The target is ferredoxin:thioredoxin reductase.

Target sequence: MKKKTPADARRFVEMVASHQGWELNPDKAFLTDIVDGLAANFNRYGYFLCPCRDGSGTREHDKDIICPCDYNVRDQEEYGHCFCGLFLDARFKASGKPVRQIPERRPEELDTPPHE

Starting minibinder sequence: DVAQFEAAVAAMEAERPNYSPRQKKIFDRLVHIIKRYIAVIKKGDPNSLYQYKLKNIVRKLIRRLRKILQ

Predicted starting complex, target first:
């Protein structure tokens, strides 16, 4: 498995945002932290596990929270941004509203797999 | 919050000699992960959204670990 740098993770999130028509969080320090977390997760697990959630450590159990997570579109529709605050709806970003804490959309039963 | 996390981990580390071999293996793995998150929390802006997310992850891991060790 080839290691990923923070620069690789940054390129990945930029590519995702471009493909989906999403914006990235304008807070540069926050973006750096999330990108570092994605790179670390890739190097640990072999996939870009969401840095804002605790995964099981297997691709099969974690697939819904591999970046971009399955909950991203609905969270953007309802709140203007994803759970992590990494990806923003374009209209939300243009509004200048702050990214805030939002409820977890992931079903609770998925959130408890053991770390093995 | 960090001080509370570190105290909880230290208390469980003190009991490690009493854990079964399976519990020791799980304990060591989860504590390694918890300490990695604590290191990230210490480096970051304490008021950021990311800090809140990381602290919630650590709380979940400590709860899970306590359950396994009891």
């Amino acid at each position: 498995m080839k290691k990923k740098t923070p620069a690789d993770a940054r390129r990945f999130v930029e590519m995702v945002a471009s493909h989906q028509g999403w914006e990235l969080n304008p807070d540069k320090a926050f973006l750096t932290d999330i990108v570092d977390g994605l790179a670390a997760n890739f190097n640990r697990y072999g996939y870009f596990l969401c840095p804002c959630r605790d995964g099981s450590g297997t691709r099969e159990h974690d697939k819904d929270i591999i970046c971009p997570c399955d909950y991203n579109v609905r969270d953007q529709e309802e709140y203007g941004h994803c759970f992590c605050g990494l990806f923003l709806d374009a209209r939300f970003k243009a509004s200048g509203k702050p990214v805030r804490q939002i409820p977890e959309r992931r079903p609770e039963e998925l959130d408890t797999p053991p770390h093995e | 919050d960090v001080a509370q996390f570190e105290a909880a981990v230290a208390a469980m580390e003190a009991e490690r000699p009493n854990y079964s071999p399976r519990q020791k293996k799980i304990f060591d793995r989860l504590v390694h992960i918890i300490k990695r998150y604590i290191a990230v929390i210490k480096k970051g802006d304490p008021n950021s959204l990311y800090q809140y997310k990381l602290k919630n992850i650590v709380r979940k891991l400590i709860r899970r670990l306590r359950k396994i060790l009891q």

All structures and binding effects described here come from computation, not from measurement.

## Step 1: Ile33 to Lys

Mutating Ile33 to Lys in the binder's second helix gives a design predicted to bind much more tightly than the starting one. The isoleucine rests against target Arg44, whereas the lysine lies along target Asp54, forms a salt bridge with it and hydrogen bonds to the backbone of target Gly55. Binder Tyr37 also gains contact with Asp54. A long, positively charged side chain appears to suit this acidic loop, and the variant becomes the current lead.

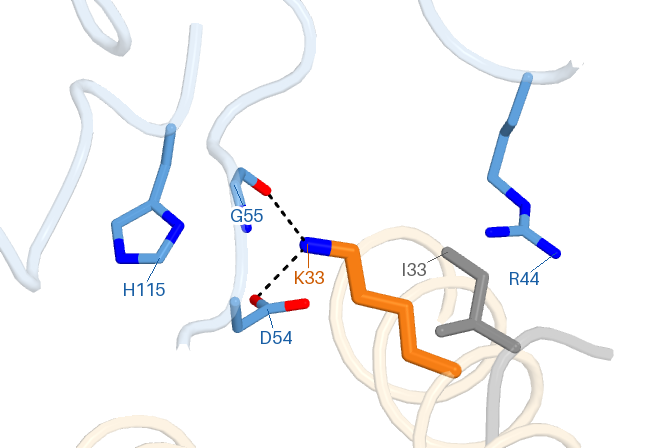
Binder Ile33 to Lys beside target Arg44, Asp54 and Gly55, with the old side chain in gray, the new one in orange and target residues in blue. In every panel, a dashed line is a polar contact in that particular model; a bond that most other predictions lack is treated as absent in the text.

## Step 2: Val58 to Ile

Val58 to Ile, in the binder's third helix, leaves predicted binding about the same. Neither side chain keeps a contact with the target, so the added methyl group probably has little to act on. The current lead is retained.

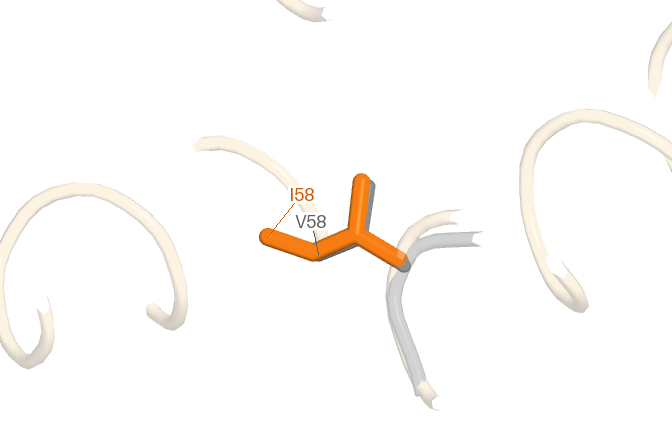
Binder Val58 to Ile, with no target residue near enough to be drawn.

## Step 3: Positions 25, 36, 37 and 50

With Lys25 to Arg, Arg36 to Tyr and Tyr37 to Arg in helix 2, plus Tyr50 to Arg in helix 3, the binder is predicted to bind much more weakly. Its Tyr50 sits against target Phe30, Asp33, Ile34, Pro51 and Cys52, but arginine engages only Asp33, adding a salt bridge and a backbone hydrogen bond there. Binder Tyr36 merely grazes target Ala40 and Arg44 and lacks the arginine's hydrogen bond to target Tyr45.

Binder Arg37 replaces a hydrogen bond to target Asp54 with a salt bridge but lies near the positive target Arg44, while position 25 stays out of contact. Uncovering the largely nonpolar patch under Tyr50 is a plausible cause, although no mutation is isolated. None is kept.

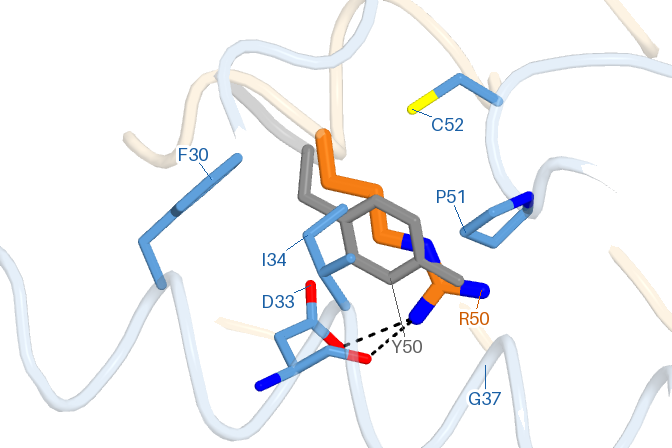
Binder Tyr50 to Arg among target Phe30, Asp33, Ile34, Pro51 and Cys52.

## Step 4: Ile57 to Leu

The binder carrying Ile57 to Leu in helix 3 is predicted to bind more weakly and is set aside. Both isomers lie against target Cys52 and Arg53, and leucine also reaches target Asp54. These contacts do not explain the loss.

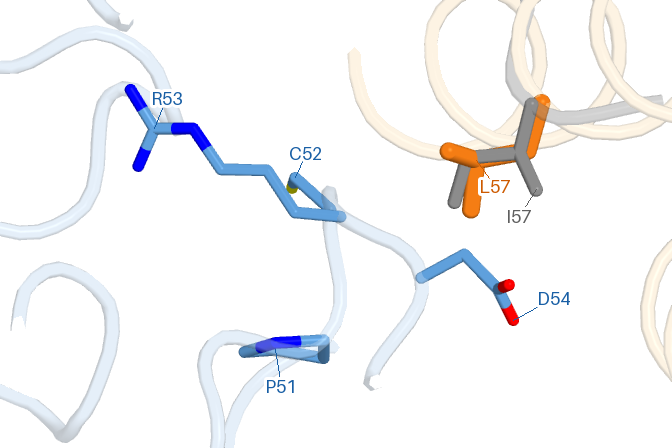
Binder Ile57 to Leu beside target Pro51, Cys52, Arg53 and Asp54.

## Step 5: Tyr52 to Glu

Predicted binding hardly moves when binder Tyr52, in helix 3, is mutated to Glu. The ring rests on target Gln101, which the glutamate only brushes. Meanwhile, binder Leu49 gains a backbone hydrogen bond to Gln101 and binder Lys53 settles against it, which may offset the lost packing. The current lead stands.

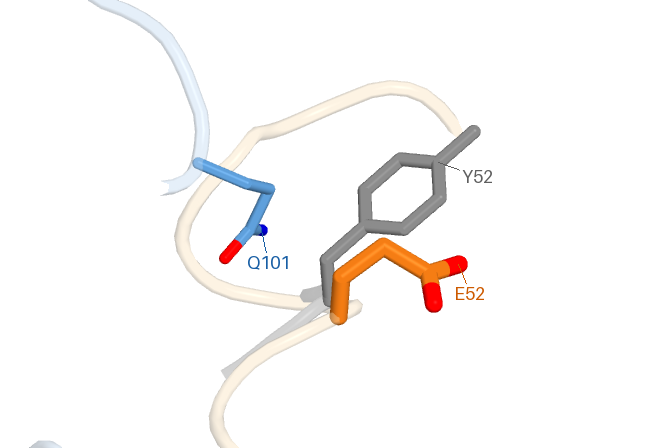
Binder Tyr52 to Glu next to target Gln101.

## Step 6: Arg29 to Phe

Arg29 to Phe, in helix 2, yields a binder predicted to bind more weakly. The arginine has no persistent partner on the target in the current lead, while the phenylalanine leans on target Pro114. The contacts do not account for the decline, though removing a positive charge near the target's acidic tail may contribute. Arg29 stays.

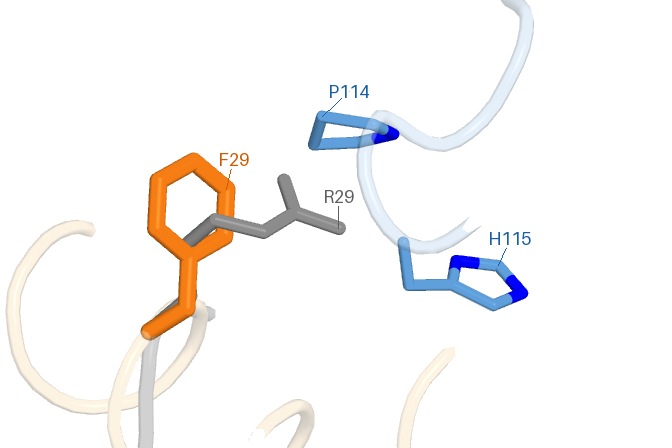
Binder Arg29 to Phe near target Pro114 and His115.

## Step 7: Arg36 to Lys

After the mutation Arg36 to Lys in helix 2, the binder is predicted to bind more weakly. The arginine lies against target Arg44, despite their shared charge, and hydrogen bonds to target Tyr45. Lysine loses both interactions but remains close to Arg44. It probably keeps the repulsion without the compensation that arginine's flat guanidinium group provides, and it is not adopted.

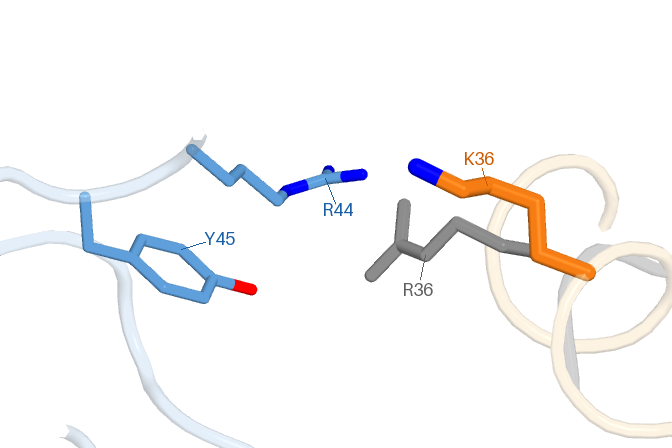
Binder Arg36 to Lys beside target Arg44 and Tyr45.

## Step 8: Positions 22, 49, 57 and 64

Combining Arg22 to Ile in helix 2 with Leu49 to Gln, Ile57 to Arg and Arg64 to Met in helix 3 gives a binder predicted to bind far more weakly. In the current lead, Leu49 contacts target Phe30 and Gln101, and Ile57 contacts target Cys52 and Arg53. Binder Arg64 hydrogen bonds to the backbone of target Asp111 and rests on Pro113, while binder Arg22 skims target His115 and Glu116.

The variant cannot be placed reliably on the target, so its contacts are unknown. Making two nonpolar interface residues polar may be part of the cause. The set is dropped.

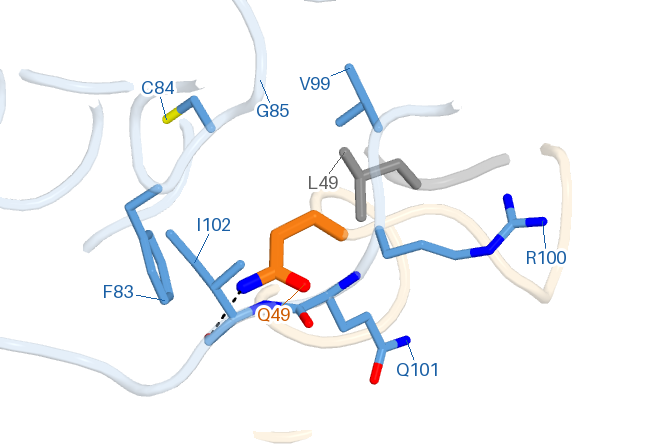
Binder Leu49 to Gln with target Phe83, Cys84, Val99, Arg100 and Gln101.

## Step 9: Arg36 to Asp

Mutating Arg36 to Asp reverses a charge in helix 2, and the binder is predicted to bind more weakly. Aspartate forms a salt bridge with target Arg44 but gives up the packing against that residue and the hydrogen bond to target Tyr45. Together with the lysine result, this suggests that arginine's reach and shape matter more here than complementary charge. The current lead keeps Arg36.

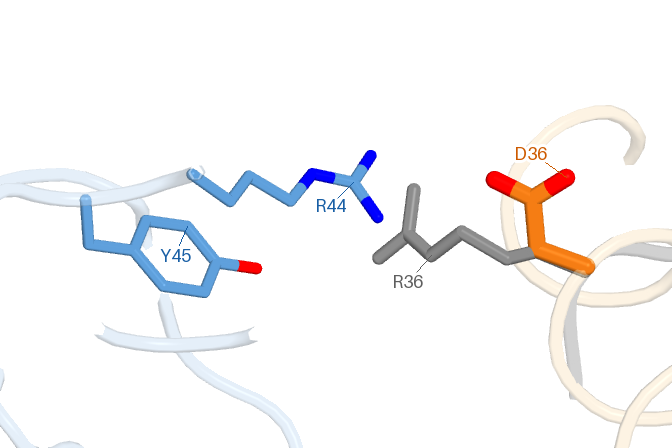
Binder Arg36 to Asp beside target Arg44 and Tyr45.

## Step 10: Arg22 to Lys

With Arg22 to Lys in helix 2, the binder is predicted to bind about as tightly as before. The arginine makes only glancing contact with target His115 and Glu116, and the lysine makes no lasting contact, so there seems to be little to lose. The mutation is not carried forward.

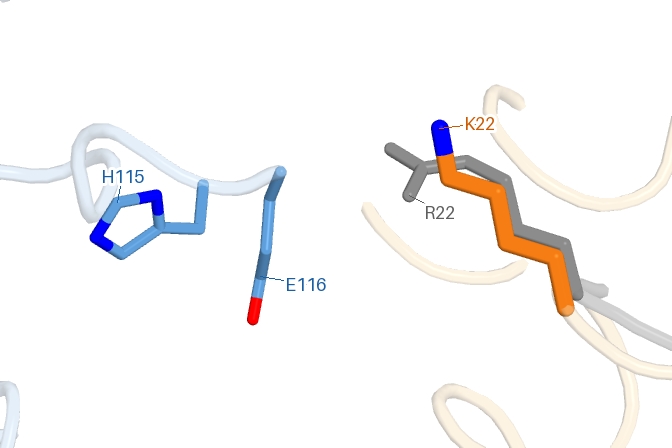
Binder Arg22 to Lys near target His115 and Glu116.

## Step 11: Positions 22, 53, 60 and 61

This step joins Arg22 to Leu in helix 2 with Lys53 to Leu, Lys60 to Glu and Leu61 to Ile in helix 3, and the binder is predicted to bind much more weakly. In the current lead, Lys53 lies against target Cys52 and Phe83 and hydrogen bonds to the Phe83 backbone. Binder Lys60 forms a salt bridge with target Asp111, binder Leu61 touches target Asp54, and Arg22 is peripheral.

No dependable bound arrangement emerges for the variant. A leucine side chain cannot donate the hydrogen bond, and glutamate could repel Asp111, but the effects cannot be separated. The current lead is unchanged.

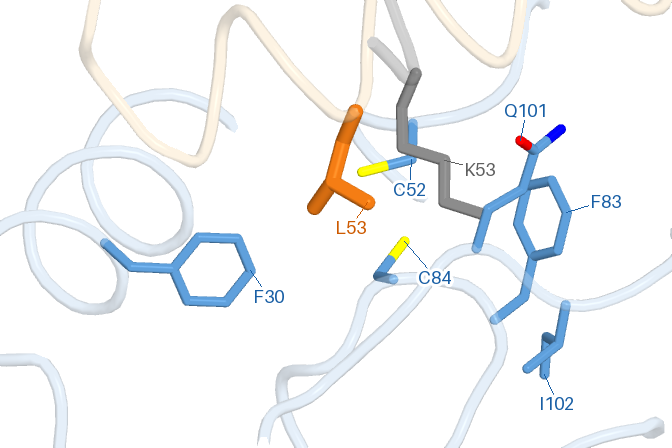
Binder Lys53 to Leu with target Phe30, Cys52, Phe83 and Gln101.

## Step 12: Positions 37, 49, 53 and 57

A binder with Tyr37 to His in helix 2 and Leu49 to Phe, Lys53 to Ser and Ile57 to Arg in helix 3 is predicted to bind far more weakly. It shifts on the target. Its Phe49 leaves target Gln101 and spreads over Phe30, Asp33, Ile34, Pro51, Cys52 and Cys84. The short Ser53 loses the hydrogen bond to the target Phe83 backbone, which binder Tyr52 takes over.

Binder Arg57 trades packing against target Cys52 and Arg53 for a salt bridge with Asp54. However, binder His37 and Lys33 both lose hold of Asp54, and Lys33 also releases target Gly55. The new contacts apparently fail to repay these losses, and the variant is discarded.

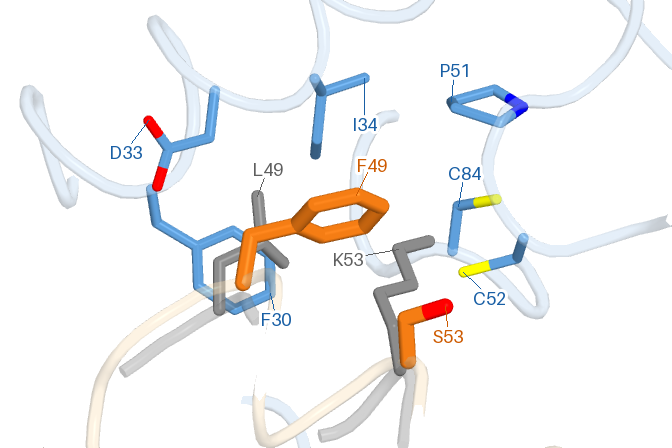
Binder Leu49 to Phe and Lys53 to Ser near target Phe30, Ile34, Pro51 and Cys52, with the old binder overlaid on the new pose.

## Step 13: Gly44 to Leu

Mutating Gly44 to Leu, in the loop between helices 2 and 3, gives a binder predicted to bind more tightly. Glycine has no stable contact, whereas leucine reaches target Asp33 and lies against it. Binder Leu49 also gains a backbone hydrogen bond to target Gln101. The larger side chain probably extends the buried surface, and this variant becomes the current lead.

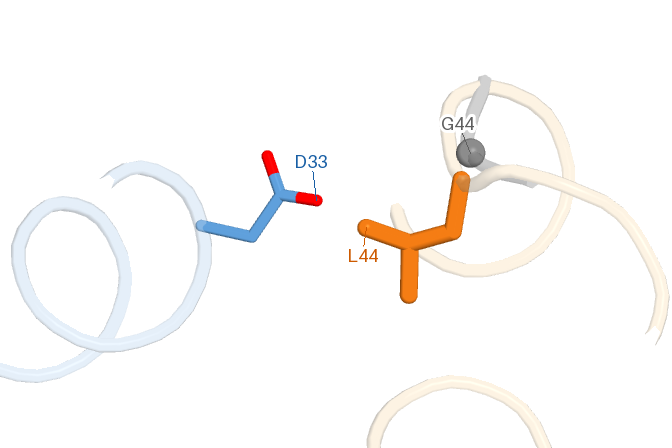
Binder Gly44 to Leu next to target Asp33.

## Step 14: Tyr52 to His

Tyr52 to His, in the binder's third helix, makes no appreciable difference to predicted binding. Either ring rests on target Gln101. Since glutamate is also tolerated, the position appears undemanding. The current lead retains tyrosine.

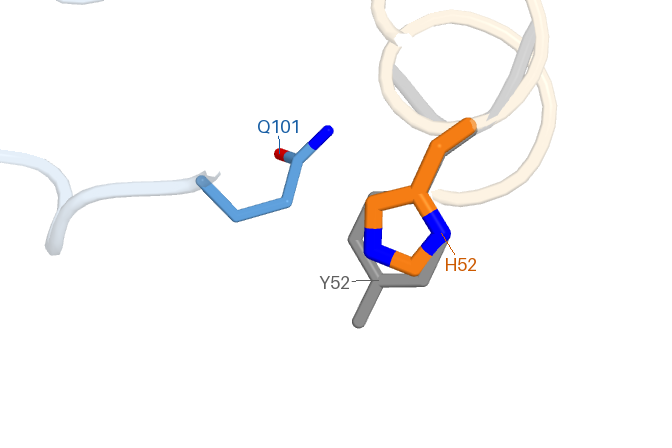
Binder Tyr52 to His next to target Gln101.

## Step 15: Positions 22, 29, 36 and 60

When Arg22 to Trp, Arg29 to Val and Arg36 to Tyr in helix 2 accompany Lys60 to Arg in helix 3, the binder is predicted to bind much more weakly. Its Arg29 touches target Glu116 in the current lead; valine loses that contact and Trp22 picks it up. Binder Tyr36 still lies against target Arg44, and binder Arg60 preserves the salt bridge with target Asp111, but binder Arg64 loses its hydrogen bond to the Asp111 backbone.

These modest contact changes do not fully explain so large a drop. Removing three positive charges opposite a site with several acidic residues may contribute. None of the mutations is kept.

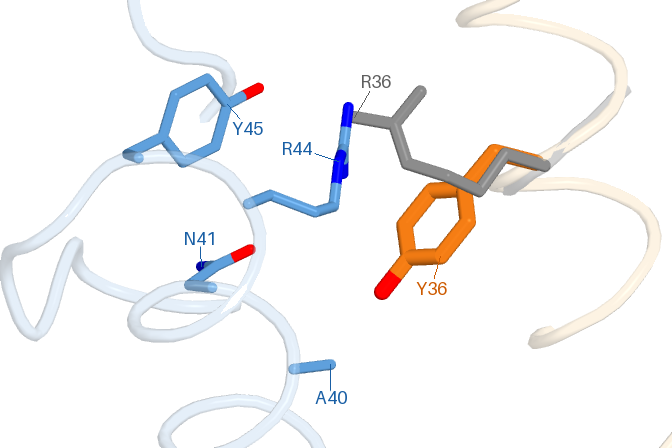
Binder Arg36 to Tyr beside target Ala40, Asn41, Arg44 and Tyr45.

## Step 16: Arg22 to Leu

On its own, Arg22 to Leu in binder helix 2 leaves predicted binding essentially level. Only a faint contact with target His115 disappears. This suggests that the loss in step 11 stems mainly from the helix 3 mutations. The current lead stands.

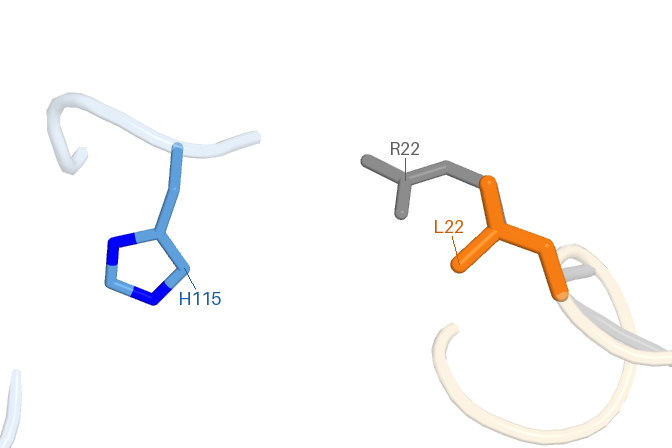
Binder Arg22 to Leu near target His115.

## Step 17: Leu44 to His

The loop mutation Leu44 to His produces a binder predicted to bind more weakly. Histidine stays against target Asp33 and adds a hydrogen bond to it, so the contacts alone do not explain the result. One possibility is that this bond gains little over bonding to water, while leucine benefits from burying nonpolar surface. Leu44 is retained.

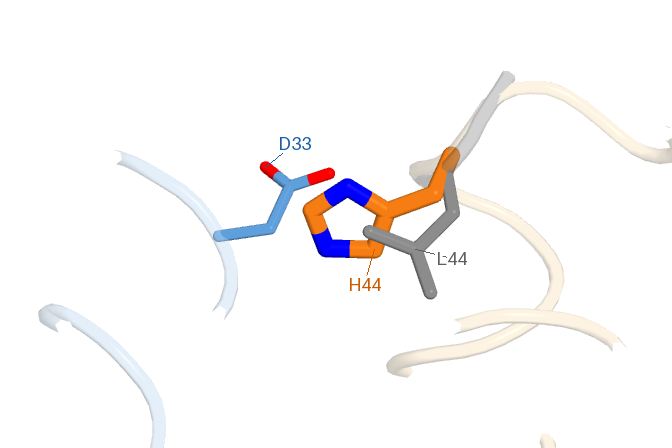
Binder Leu44 to His next to target Asp33.

## Step 18: Leu61 to Ile

With Leu61 to Ile in helix 3, the binder is predicted to bind about as tightly as the current lead. Both side chains only graze target Asp54, which probably makes their branching unimportant. The mutation is not adopted.

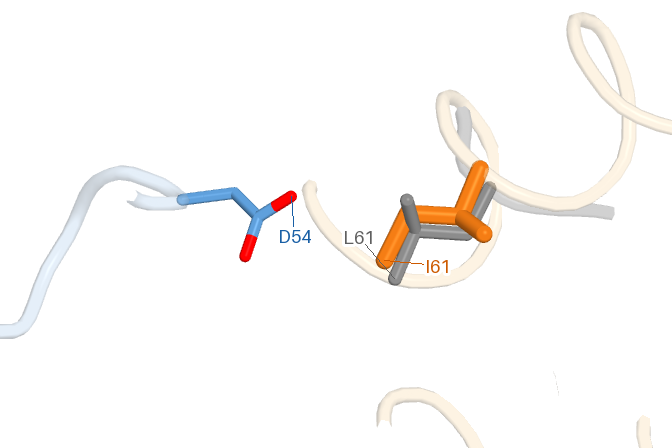
Binder Leu61 to Ile near target Asp54.

## Step 19: Positions 27, 51, 53 and 57

Phe27 to Leu in helix 2, together with Gln51 to Ala, Lys53 to His and Ile57 to Glu in helix 3, gives a binder predicted to bind more tightly. Binder positions 27 and 51 have no regular target contact before or after. His53 preserves the packing against target Cys52 and Phe83 and the hydrogen bond to the Phe83 backbone, but lets go of target Gln101. Binder Glu57 leaves Cys52, stays against target Arg53 and Asp54, and adds a hydrogen bond to the Asp54 backbone, although it approaches the similarly charged target Asp111.

Elsewhere, binder Leu49 gains contact with target Val99 and Arg100 while losing its backbone hydrogen bond to Gln101, and binder Tyr50 parts from target Phe30. The new hydrogen bond and packing may outweigh the losses, but no single mutation can be credited. All four pass into the current lead.

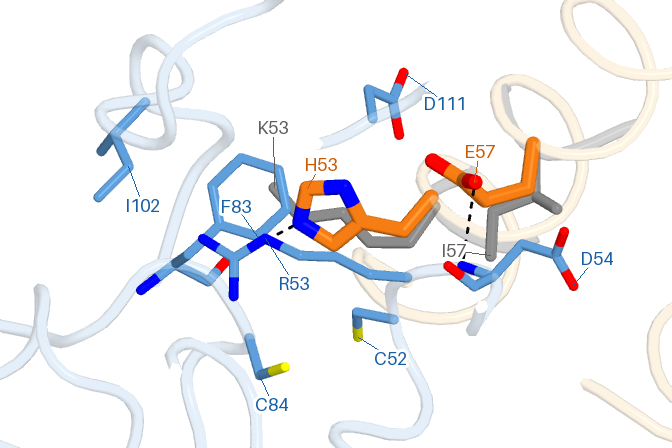
Binder Lys53 to His and Ile57 to Glu among target Cys52, Arg53, Asp54, Phe83 and Asp111.

## The final design and what the target favors

The design from step 19 is the best overall and is predicted to bind much more tightly than the starting one, with a confidently modelled interface. It carries Phe27 to Leu, Ile33 to Lys, Gly44 to Leu, Gln51 to Ala, Lys53 to His and Ile57 to Glu.

Final sequence: DVAQFEAAVAAMEAERPNYSPRQKKILDRLVHKIKRYIAVIKKLDPNSLYAYHLKNEVRKLIRRLRKILQ

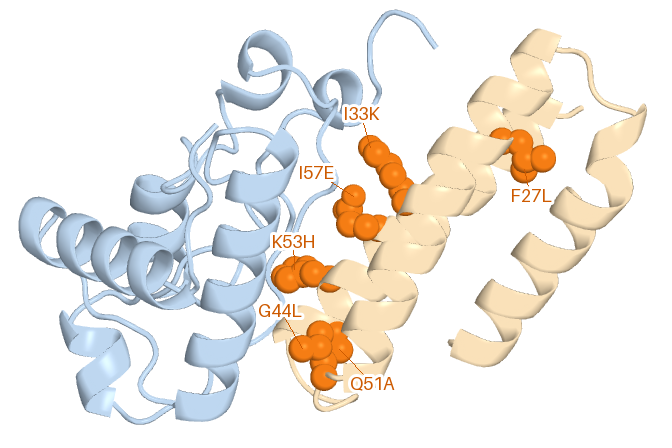
The whole final complex, with the target in pale blue, the binder in pale orange and the side chains that differ from the start as orange spheres.

The predictions favor a binder that surrounds the target loop from Pro51 to Gly55. The clearest preference is for lysine at binder position 33, pairing with target Asp54 alongside binder Tyr37. Single mutations also support arginine at binder position 36, against target Arg44 and Tyr45, and leucine at binder position 44, against target Asp33.

Evidence from combined mutations is less direct. It favors the binder's Leu49 and Tyr50 on the largely nonpolar surface around target Phe30, Ile34 and Cys52, and a donor such as histidine or lysine at binder position 53 that can reach the target Phe83 backbone. Binder position 57 accommodates isoleucine or, in the final combination, glutamate. Positive side chains at binder positions 29, 60 and 64 complement Asp111 and Glu116 in the target's tail, while binder positions 22, 52, 58 and 61 tolerate the single mutations tried.

Within the binder, the predictions argue against phenylalanine at 29, lysine or aspartate at 36, histidine at 44 and leucine at 57. They also disfavor combinations that strip several positive charges or make position 49 or 50 strongly polar. An added salt bridge or hydrogen bond does not ensure tighter predicted binding, so each is best weighed against the interactions it replaces.